The target was the death domain of the rat NF-kappa-B p105 subunit: QGDIKQLTEDTRLQLCKLLEIPDPDKNWATLAQKLGLGILNNAFRLSPAPSKTLMDNYEVSGGTIKELVEALRQMGYTEAIEVIQAAF

The starting binder was a nanobody: EVQLVESGGGLVQPGGSLTLSCAASGSNSSIYVMAWYRQAPGKKRELVAGIKNDGTTDYMDSVKGRFTISRDNAKNSVYLQMNSLRAEDTAVYYCAALDMDALLVSYWGQGTLVTVSS

Structure prediction before any mutation:
Amino acid sequence: QGDIKQLTEDTRLQLCKLLEIPDPDKNWATLAQKLGLGILNNAFRLSPAPSKTLMDNYEVSGGTIKELVEALRQMGYTEAIEVIQAAF
Amino acid sequence: EVQLVESGGGLVQPGGSLTLSCAASGSNSSIYVMAWYRQAPGKKRELVAGIKNDGTTDYMDSVKGRFTISRDNAKNSVYLQMNSLRAEDTAVYYCAALDMDALLVSYWGQGTLVTVSS
């Protein structure tokens, strides 16, 4: 189905770790912008786990794995793409 | 316990305009983020525009310059002015609000249909 719900908890955890590194281009806030969720970034910043909160909000909006991979590609984040692809 | 009620949807010709309204009830606190989402048949729901309680706004790229989100804090209402409408804007539009306890957009209206067609 391609729905983000198909990612396992382990894959989500690995992705979240990669999105919480201190990198100006490869972080959860940049991903949120690429996914059209940038208005929520200040709310995500309040979360003890901002990348998880981003992913939860992406899931409730009906987000897809295809669009997630494309956003990561636009960020140049090959390692994050590989984490997702290895789960399949 | 926030309840959202949308209004203003309808049939409109390409190039036309429409204003959507959303009234929030059930909370005395200012809602931090209110937003409009839309969903066309066979497509995922997408965030169209959002507005924070301080008036800060954001828009999806395809509607920038055509759509304007605004809010009236005294009425607990949010509006979407849609100008220069195109066929691809046809969708059910949903008002949505952030639940600050969950940090999740979990309050949703029932939706209002906008059809852009000749």
């Amino acid at each position: 189905q391609g729905d983000i719900k198909q990612l396992t908890e382990d894959t989500r955890l690995q992705l979240c770790k990669l999105l919480e590194i201190p990198d100006p281009d490869k972080n959860w806030a940049t991903l949120a912008q690429k996914l059209g969720l940038g208005i929520l970034n200040n709310a995500f910043r309040l979360s003890p786990a901002p990348s998880k909160t981003l992913m939860d909000n992406y899931e409730v909006s009906g987000g897809t794995i295809k669009e997630l991979v494309e956003a990561l590609r636009q960020m140049g984040y090959t390692e994050a793409i590989e984490v997702i692809q290895a789960a399949f | 316990e926030v309840q959202l009620v949308e209004s203003g949807g309808g049939l409109v010709q390409p190039g036309g305009s429409l204003t959507l309204s959303c009234a929030a009830s059930g909370s005395n606190s200012s809602i931090y983020v209110m937003a409009w989402y839309r969903q066309a048949p066979g497509k995922k729901r997408e965030l169209v525009a959002g507005i924070k309680n301080d008036g800060t706004t954001d828009y999806m790229d395809s509607v920038k310059g055509r759509f304007t989100i605004s809010r009236d804090n005294a009425k607990n209402s949010v509006y979407l002015q849609m100008n220069s409408l195109r066929a691809e804007d046809t969708a059910v539009y949903y008002c949505a609000a952030l639940d600050m306890d969950a940090l999740l957009v979990s309050y949703w209206g029932q939706g209002t249909l906008v059809t852009v067609s000749s």

The site was mostly helical, with hydrophobic target residues such as Ile39, Leu40, Ala43, Phe44 and Val60 alongside polar ones such as Asn57, Ser61 and Glu67. Residues are numbered sequentially along each chain, not by an antibody scheme. All structures and binding effects here were predicted by computer, and none was measured in a laboratory.

At the start, the binder's CDR3 loop laid Leu103, Leu104 and Val105 across this surface, while CDR1 met target Leu40 and CDR2 met target Ile39. From the framework, Lys44 formed a salt bridge with target Glu67, and Arg45 hydrogen-bonded to the backbone of target Val60.

## Step 1: Gly50Ser

We began in CDR2 with Gly50Ser, and the modelled interface deteriorated sharply. The glycine had only grazed target Ile39, yet with serine the binder could not be placed reliably. Perhaps there was no room for a side chain here. The starting sequence remained the working design.

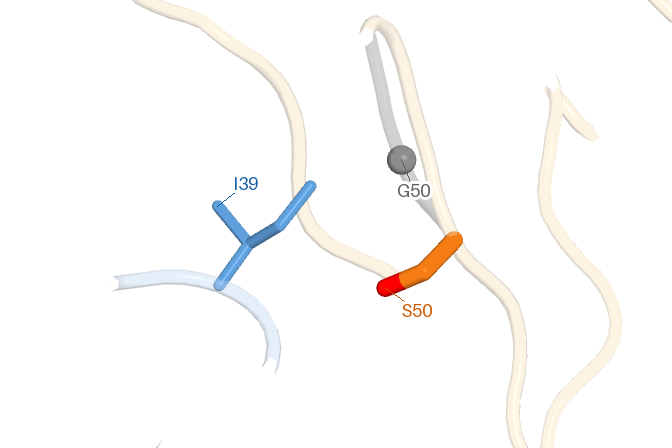
Gly50Ser beside target Ile39, with the old side chain in gray, the new one in orange and target residues in blue. Only one of the repeated predictions is pictured each time, with dashes for its possible hydrogen bonds; the text goes by what most predictions agree on, which may be fewer bonds.

## Step 2: Leu103Ser

Leu103Ser, in CDR3, was far inferior by the score and was dropped. Leucine had rested against target Leu46 and Ser47, its backbone hydrogen-bonded to target Asn57. The variant had no dependable binding geometry, which suggested that a small polar group could not replace that packing.

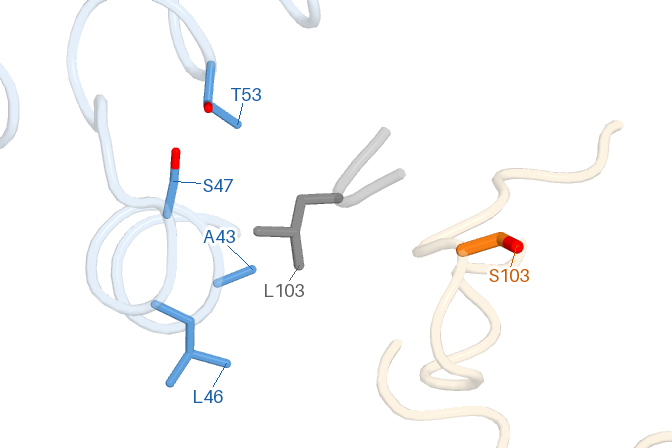
Leu103Ser laid onto the earlier design's pose, with target Ala43, Leu46, Ser47 and Thr53.

## Step 3: Leu103Gly

With Leu103Gly, the modelled interface also deteriorated badly, and leucine stayed. Glycine removed the side chain that had met target Leu46 and Ser47, and no convincing complex emerged. Extra flexibility in the loop may have added to the cost.

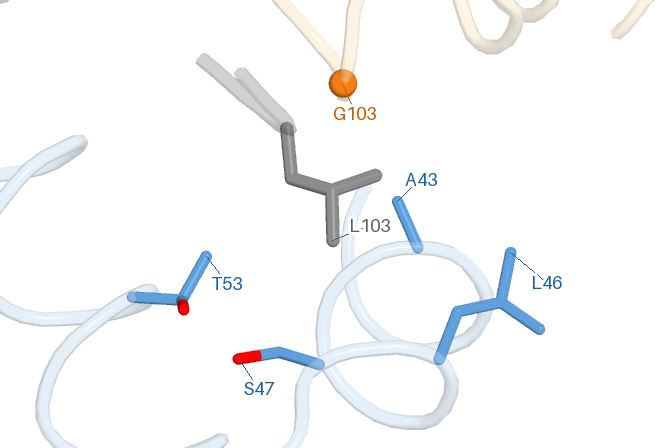
Leu103Gly superimposed on the earlier pose, near target Ala43, Leu46, Ser47 and Thr53.

## Step 4: Asp58Glu

Asp58Glu, in CDR2, left the score about level. Aspartate had leaned on target Ile39. Glutamate, one carbon longer, kept that contact, reached target Gly38 and hydrogen-bonded to the Ile39 backbone. Those additions brought no clear predicted benefit, so the edit was not kept.

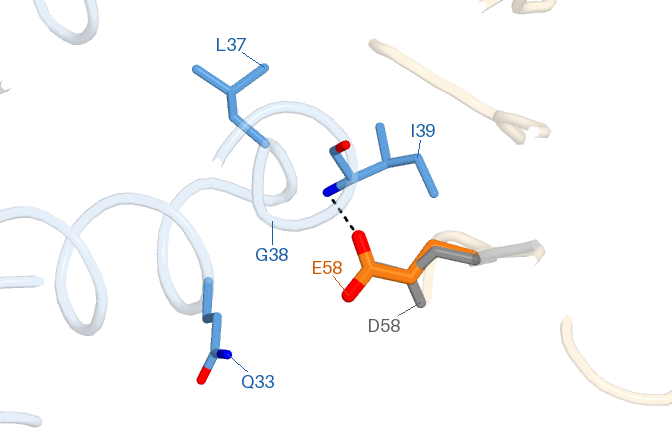
Asp58Glu with target Gln33, Leu37, Gly38 and Ile39.

## Step 5: Tyr32His, Ile51Gln and Thr57Tyr

Tyr32His in CDR1, combined with Ile51Gln and Thr57Tyr in CDR2, proved far inferior by the score. Binder Tyr32 had brushed target Asn42 and Ala43, and the other two had brushed target Ile39. Such light contacts did not explain why the variant lacked a reliable placement, and no single edit could be blamed. All three were discarded.

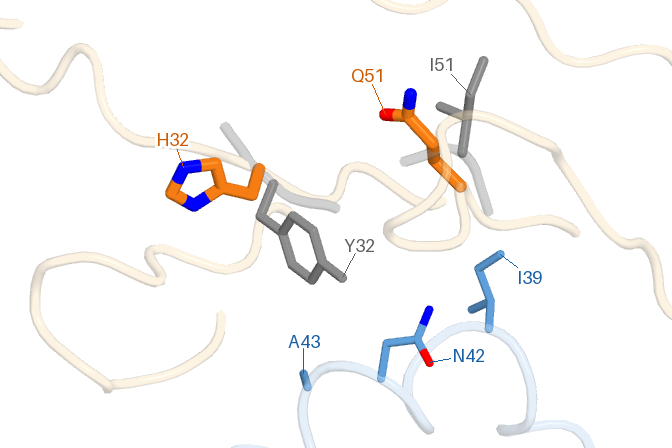
Tyr32His and Ile51Gln laid onto the earlier pose, with target Ile39, Asn42 and Ala43.

## Step 6: Thr57Asn

On its own, Thr57Asn made no appreciable difference to the score. Both polar side chains merely skimmed target Ile39. Elsewhere, binder Lys44 traded its salt bridge with target Glu67 for one with target Asp3, and also touched target Thr64. The working design kept threonine.

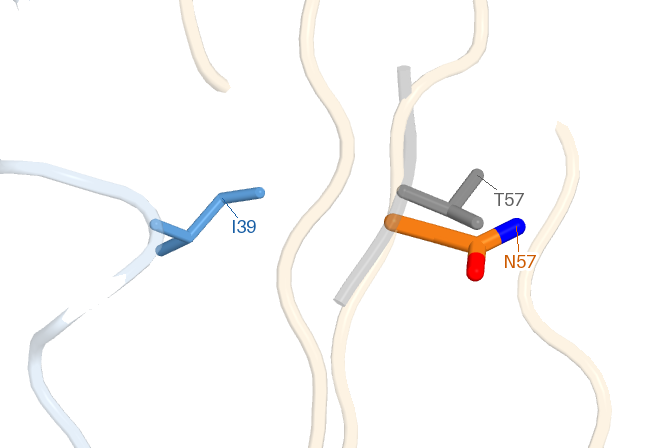
The binder's Thr57Asn next to target Ile39.

## Step 7: Val105Leu

Back in CDR3 came Val105Leu, and the modelled interface improved. Like valine, leucine sat against target Leu40 and made a backbone hydrogen bond to target Asn57. The new contact lay elsewhere, between the binder's framework Trp108 and target Ser61. The longer hydrophobic side chain may have adjusted how this end of the loop settled. Leu105 entered the working design.

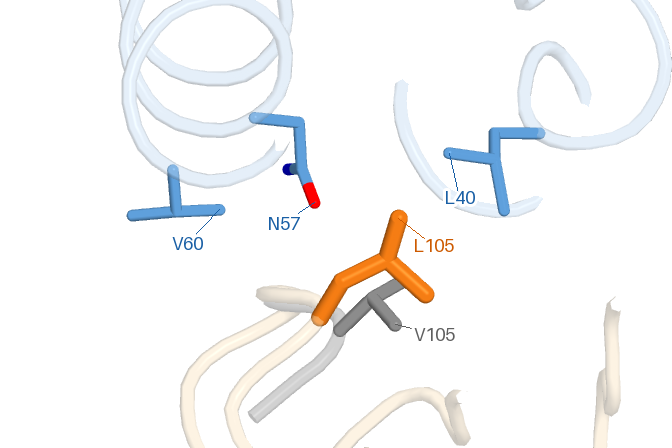
Val105Leu with target Leu40, Asn57 and Val60.

## Step 8: Leu104Met

Next door, Leu104Met was inferior by the score. Methionine met the same target residues as leucine, Asp56, Asn57 and Val60, and binder Tyr37 even gained a hydrogen bond to target Ser61. The contacts did not account for the loss, though a more flexible side chain can cost more to hold still. Leu104 was retained.

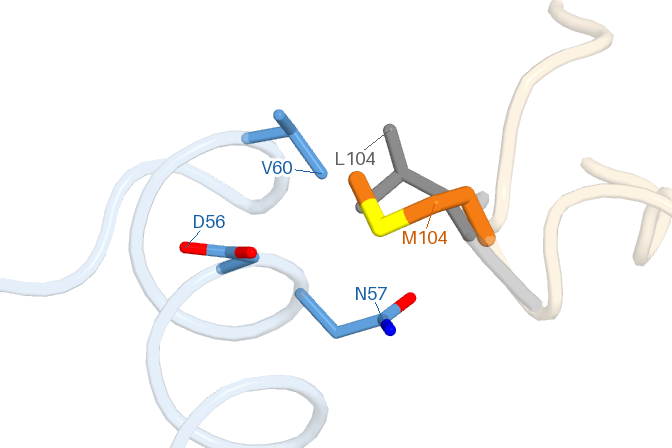
Leu104Met against target Asp56, Asn57 and Val60.

## Step 9: Asn28Thr, Lys52Thr and Leu103Gly

When Asn28Thr, Lys52Thr and Leu103Gly were made together, one in each CDR, the modelled interface deteriorated. Binder position 28 had no lasting target contact in either form, and position 52 stayed against target Ile39. Gly103 preserved the backbone bond to target Asn57 but lost the packing against target Leu46 and Ser47.

Meanwhile, binder Tyr32 gained contact with target Asn42, and binder Leu98 with target Leu40 and Ala43. Given step 3, the glycine was the likeliest liability, although in this sequence the binder still found a defined position. The combination was set aside.

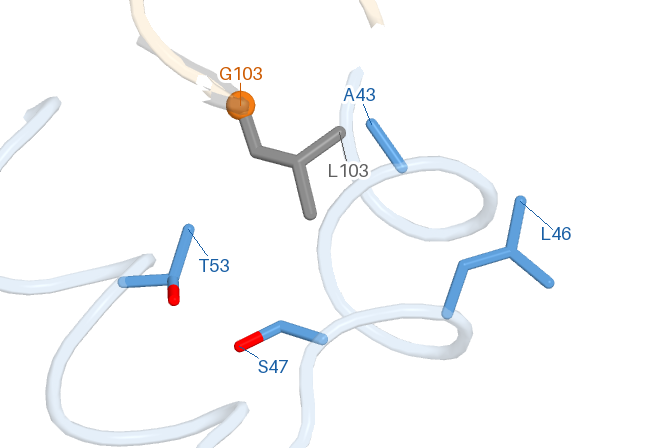
Leu103Gly with target Ala43, Leu46, Ser47 and Thr53.

## Step 10: Val33Ile, Gly50Leu and Asp58Ile

Val33Ile, Gly50Leu and Asp58Ile gave a variant far inferior by the score, and none was kept. Binder Val33 had contacted target Leu40, while Asp58 and, faintly, Gly50 had met target Ile39. With more hydrophobic bulk at all three positions, no trustworthy complex was predicted. Crowding at position 50 would fit step 1, but this step did not isolate it.

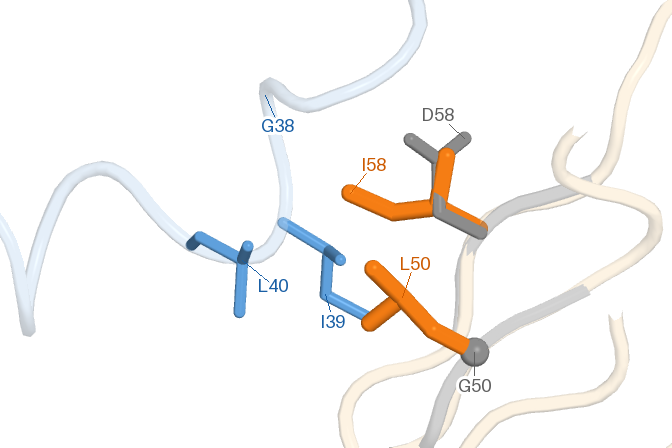
Asp58Ile and Gly50Leu overlaid on the earlier pose, with target Gly38, Ile39 and Leu40.

## Step 11: Leu103Thr

Leu103Thr made the modelled interface deteriorate severely. Where leucine had covered target Leu46 and Ser47, threonine left the binder's placement uncertain. Like serine, it was probably too short and polar for the job. The working design did not change.

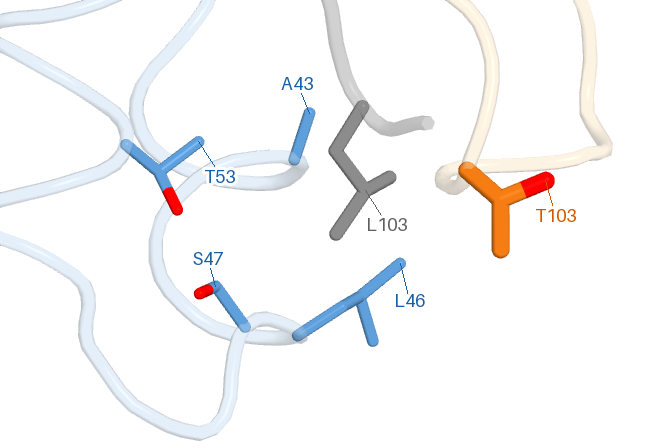
Leu103Thr laid onto the earlier pose, beside target Ala43, Leu46, Ser47 and Thr53.

## Step 12: Leu98Phe

Leu98Phe, in CDR3, was superior by the score. Leucine had only just reached target Leu40, Ala43 and Asn57, whereas phenylalanine packed against all three. Binder Met100 and Leu103 both gained contact with target Ala43, though Leu103 let go of target Leu46. The broad aromatic ring apparently filled space that leucine had left open, and it was carried forward.

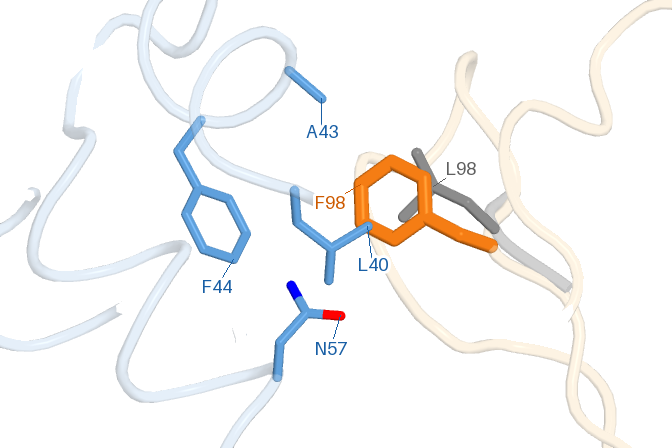
Leu98Phe among target Leu40, Ala43, Phe44 and Asn57.

## Step 13: Phe98Val

At the same position, Phe98Val was far inferior by the score. Without the ring against target Leu40, Ala43 and Asn57, the binder had no well-defined placement. Valine is shorter even than leucine, so all three residues fitted the idea that this position needed reach. Phenylalanine stayed.

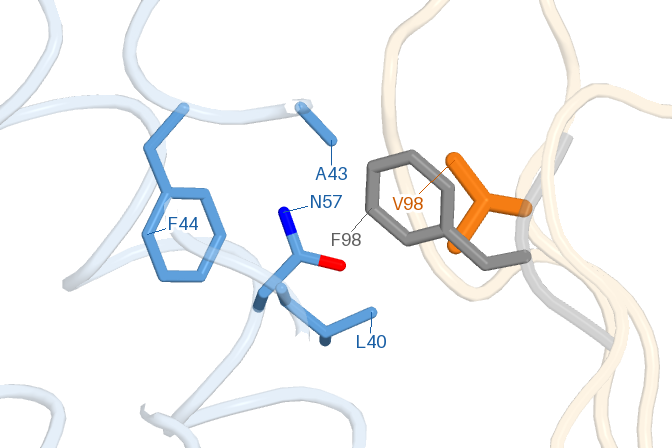
Phe98Val with target Leu40, Ala43, Phe44 and Asn57.

## Step 14: Met100Leu

After Met100Leu, also in CDR3, the score was essentially unchanged. Either side chain lay against target Ala43, and in the variant binder Phe98 also reached target Phe44. The two similarly sized hydrophobic residues seemed interchangeable here, and the working design held on to methionine.

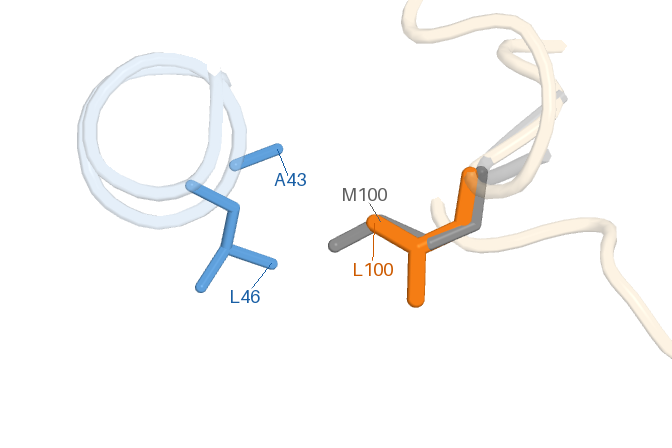
Met100Leu near target Ala43 and Leu46.

## Step 15: Asn28Thr, Val33Ala and Lys52Thr

With Asn28Thr, Val33Ala and Lys52Thr together, the modelled interface improved. Binder position 28 still made no stable target contact, Ala33 touched target Leu40 more lightly than valine had, and Thr52 took over lysine's contact with target Ile39.

The gains appeared around them: binder Tyr32 met target Leu40, framework Leu47 met target Gly36, and binder Phe98 met target Phe44. Smaller side chains at 33 and 52 may have let their neighbours settle closer, but no one edit could take the credit. All three joined the working design.

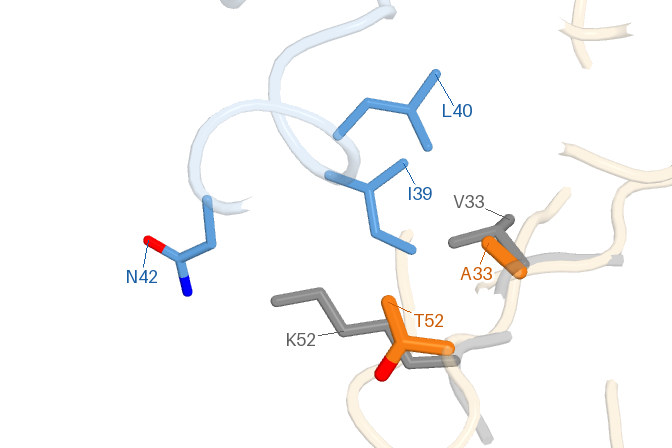
Lys52Thr and Val33Ala with target Ile39, Leu40 and Asn42.

## Step 16: Leu103Ile

Leu103Ile came out inferior by the score and was not adopted. Isoleucine kept leucine's contacts with target Ala43 and Ser47 and the backbone bond to target Asn57, and it added target Thr53. However, binder Phe98 lost its contact with target Asn57. Branching closer to the backbone may have disturbed the loop's packing, suggesting that shape mattered as well as hydrophobicity.

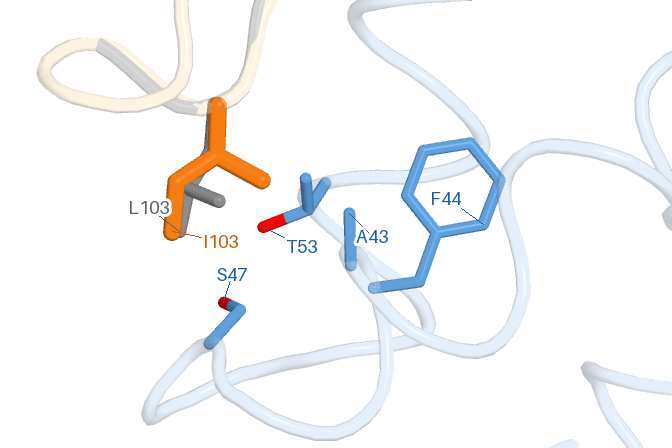
Leu103Ile with target Ala43, Phe44, Ser47 and Thr53.

## The resulting design and its lessons

The best design overall came from step 15: EVQLVESGGGLVQPGGSLTLSCAASGSTSSIYAMAWYRQAPGKKRELVAGITNDGTTDYMDSVKGRFTISRDNAKNSVYLQMNSLRAEDTAVYYCAAFDMDALLLSYWGQGTLVTVSS

It carried Asn28Thr, Val33Ala, Lys52Thr, Leu98Phe and Val105Leu, and was far superior to the start by the score, with a confidently predicted interface.

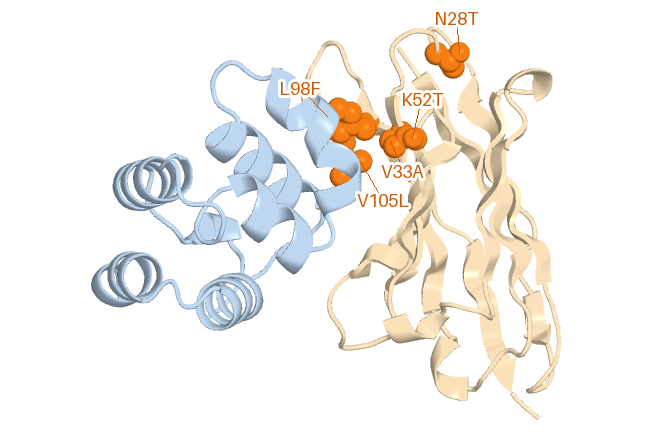
The whole final complex, with the target in pale blue, the binder in pale orange and side chains that differ from the start as orange spheres.

So what did this target want? The predictions favored a hydrophobic CDR3, held to target Asn57 by backbone hydrogen bonds from binder positions 103 and 105. They preferred an aromatic ring at 98, over target Leu40, Ala43, Phe44 and Asn57. Leucine did best of the residues tried at 103, against target Ala43 and Ser47, at 104, against target Asp56, Asn57 and Val60, and at 105. Position 100 accepted methionine or leucine.

Around that core, the predictions favored compact residues at binder positions 33 and 52, at least in combination, and either acidic residue at 58. Binder Tyr32 covered target Leu40 and Ala43. The framework contributed too, with Tyr37 and Trp108 on target Ser61, Leu47 on target Gly36, and Lys44 paired with target Glu67.

The changes to avoid, by these predictions, were shrinking binder position 98, putting a small, polar or beta-branched residue at 103, and replacing Gly50. Extra contacts alone did not ensure a better modelled interface, which seemed to depend more on side chains that fitted the space and let their neighbours pack.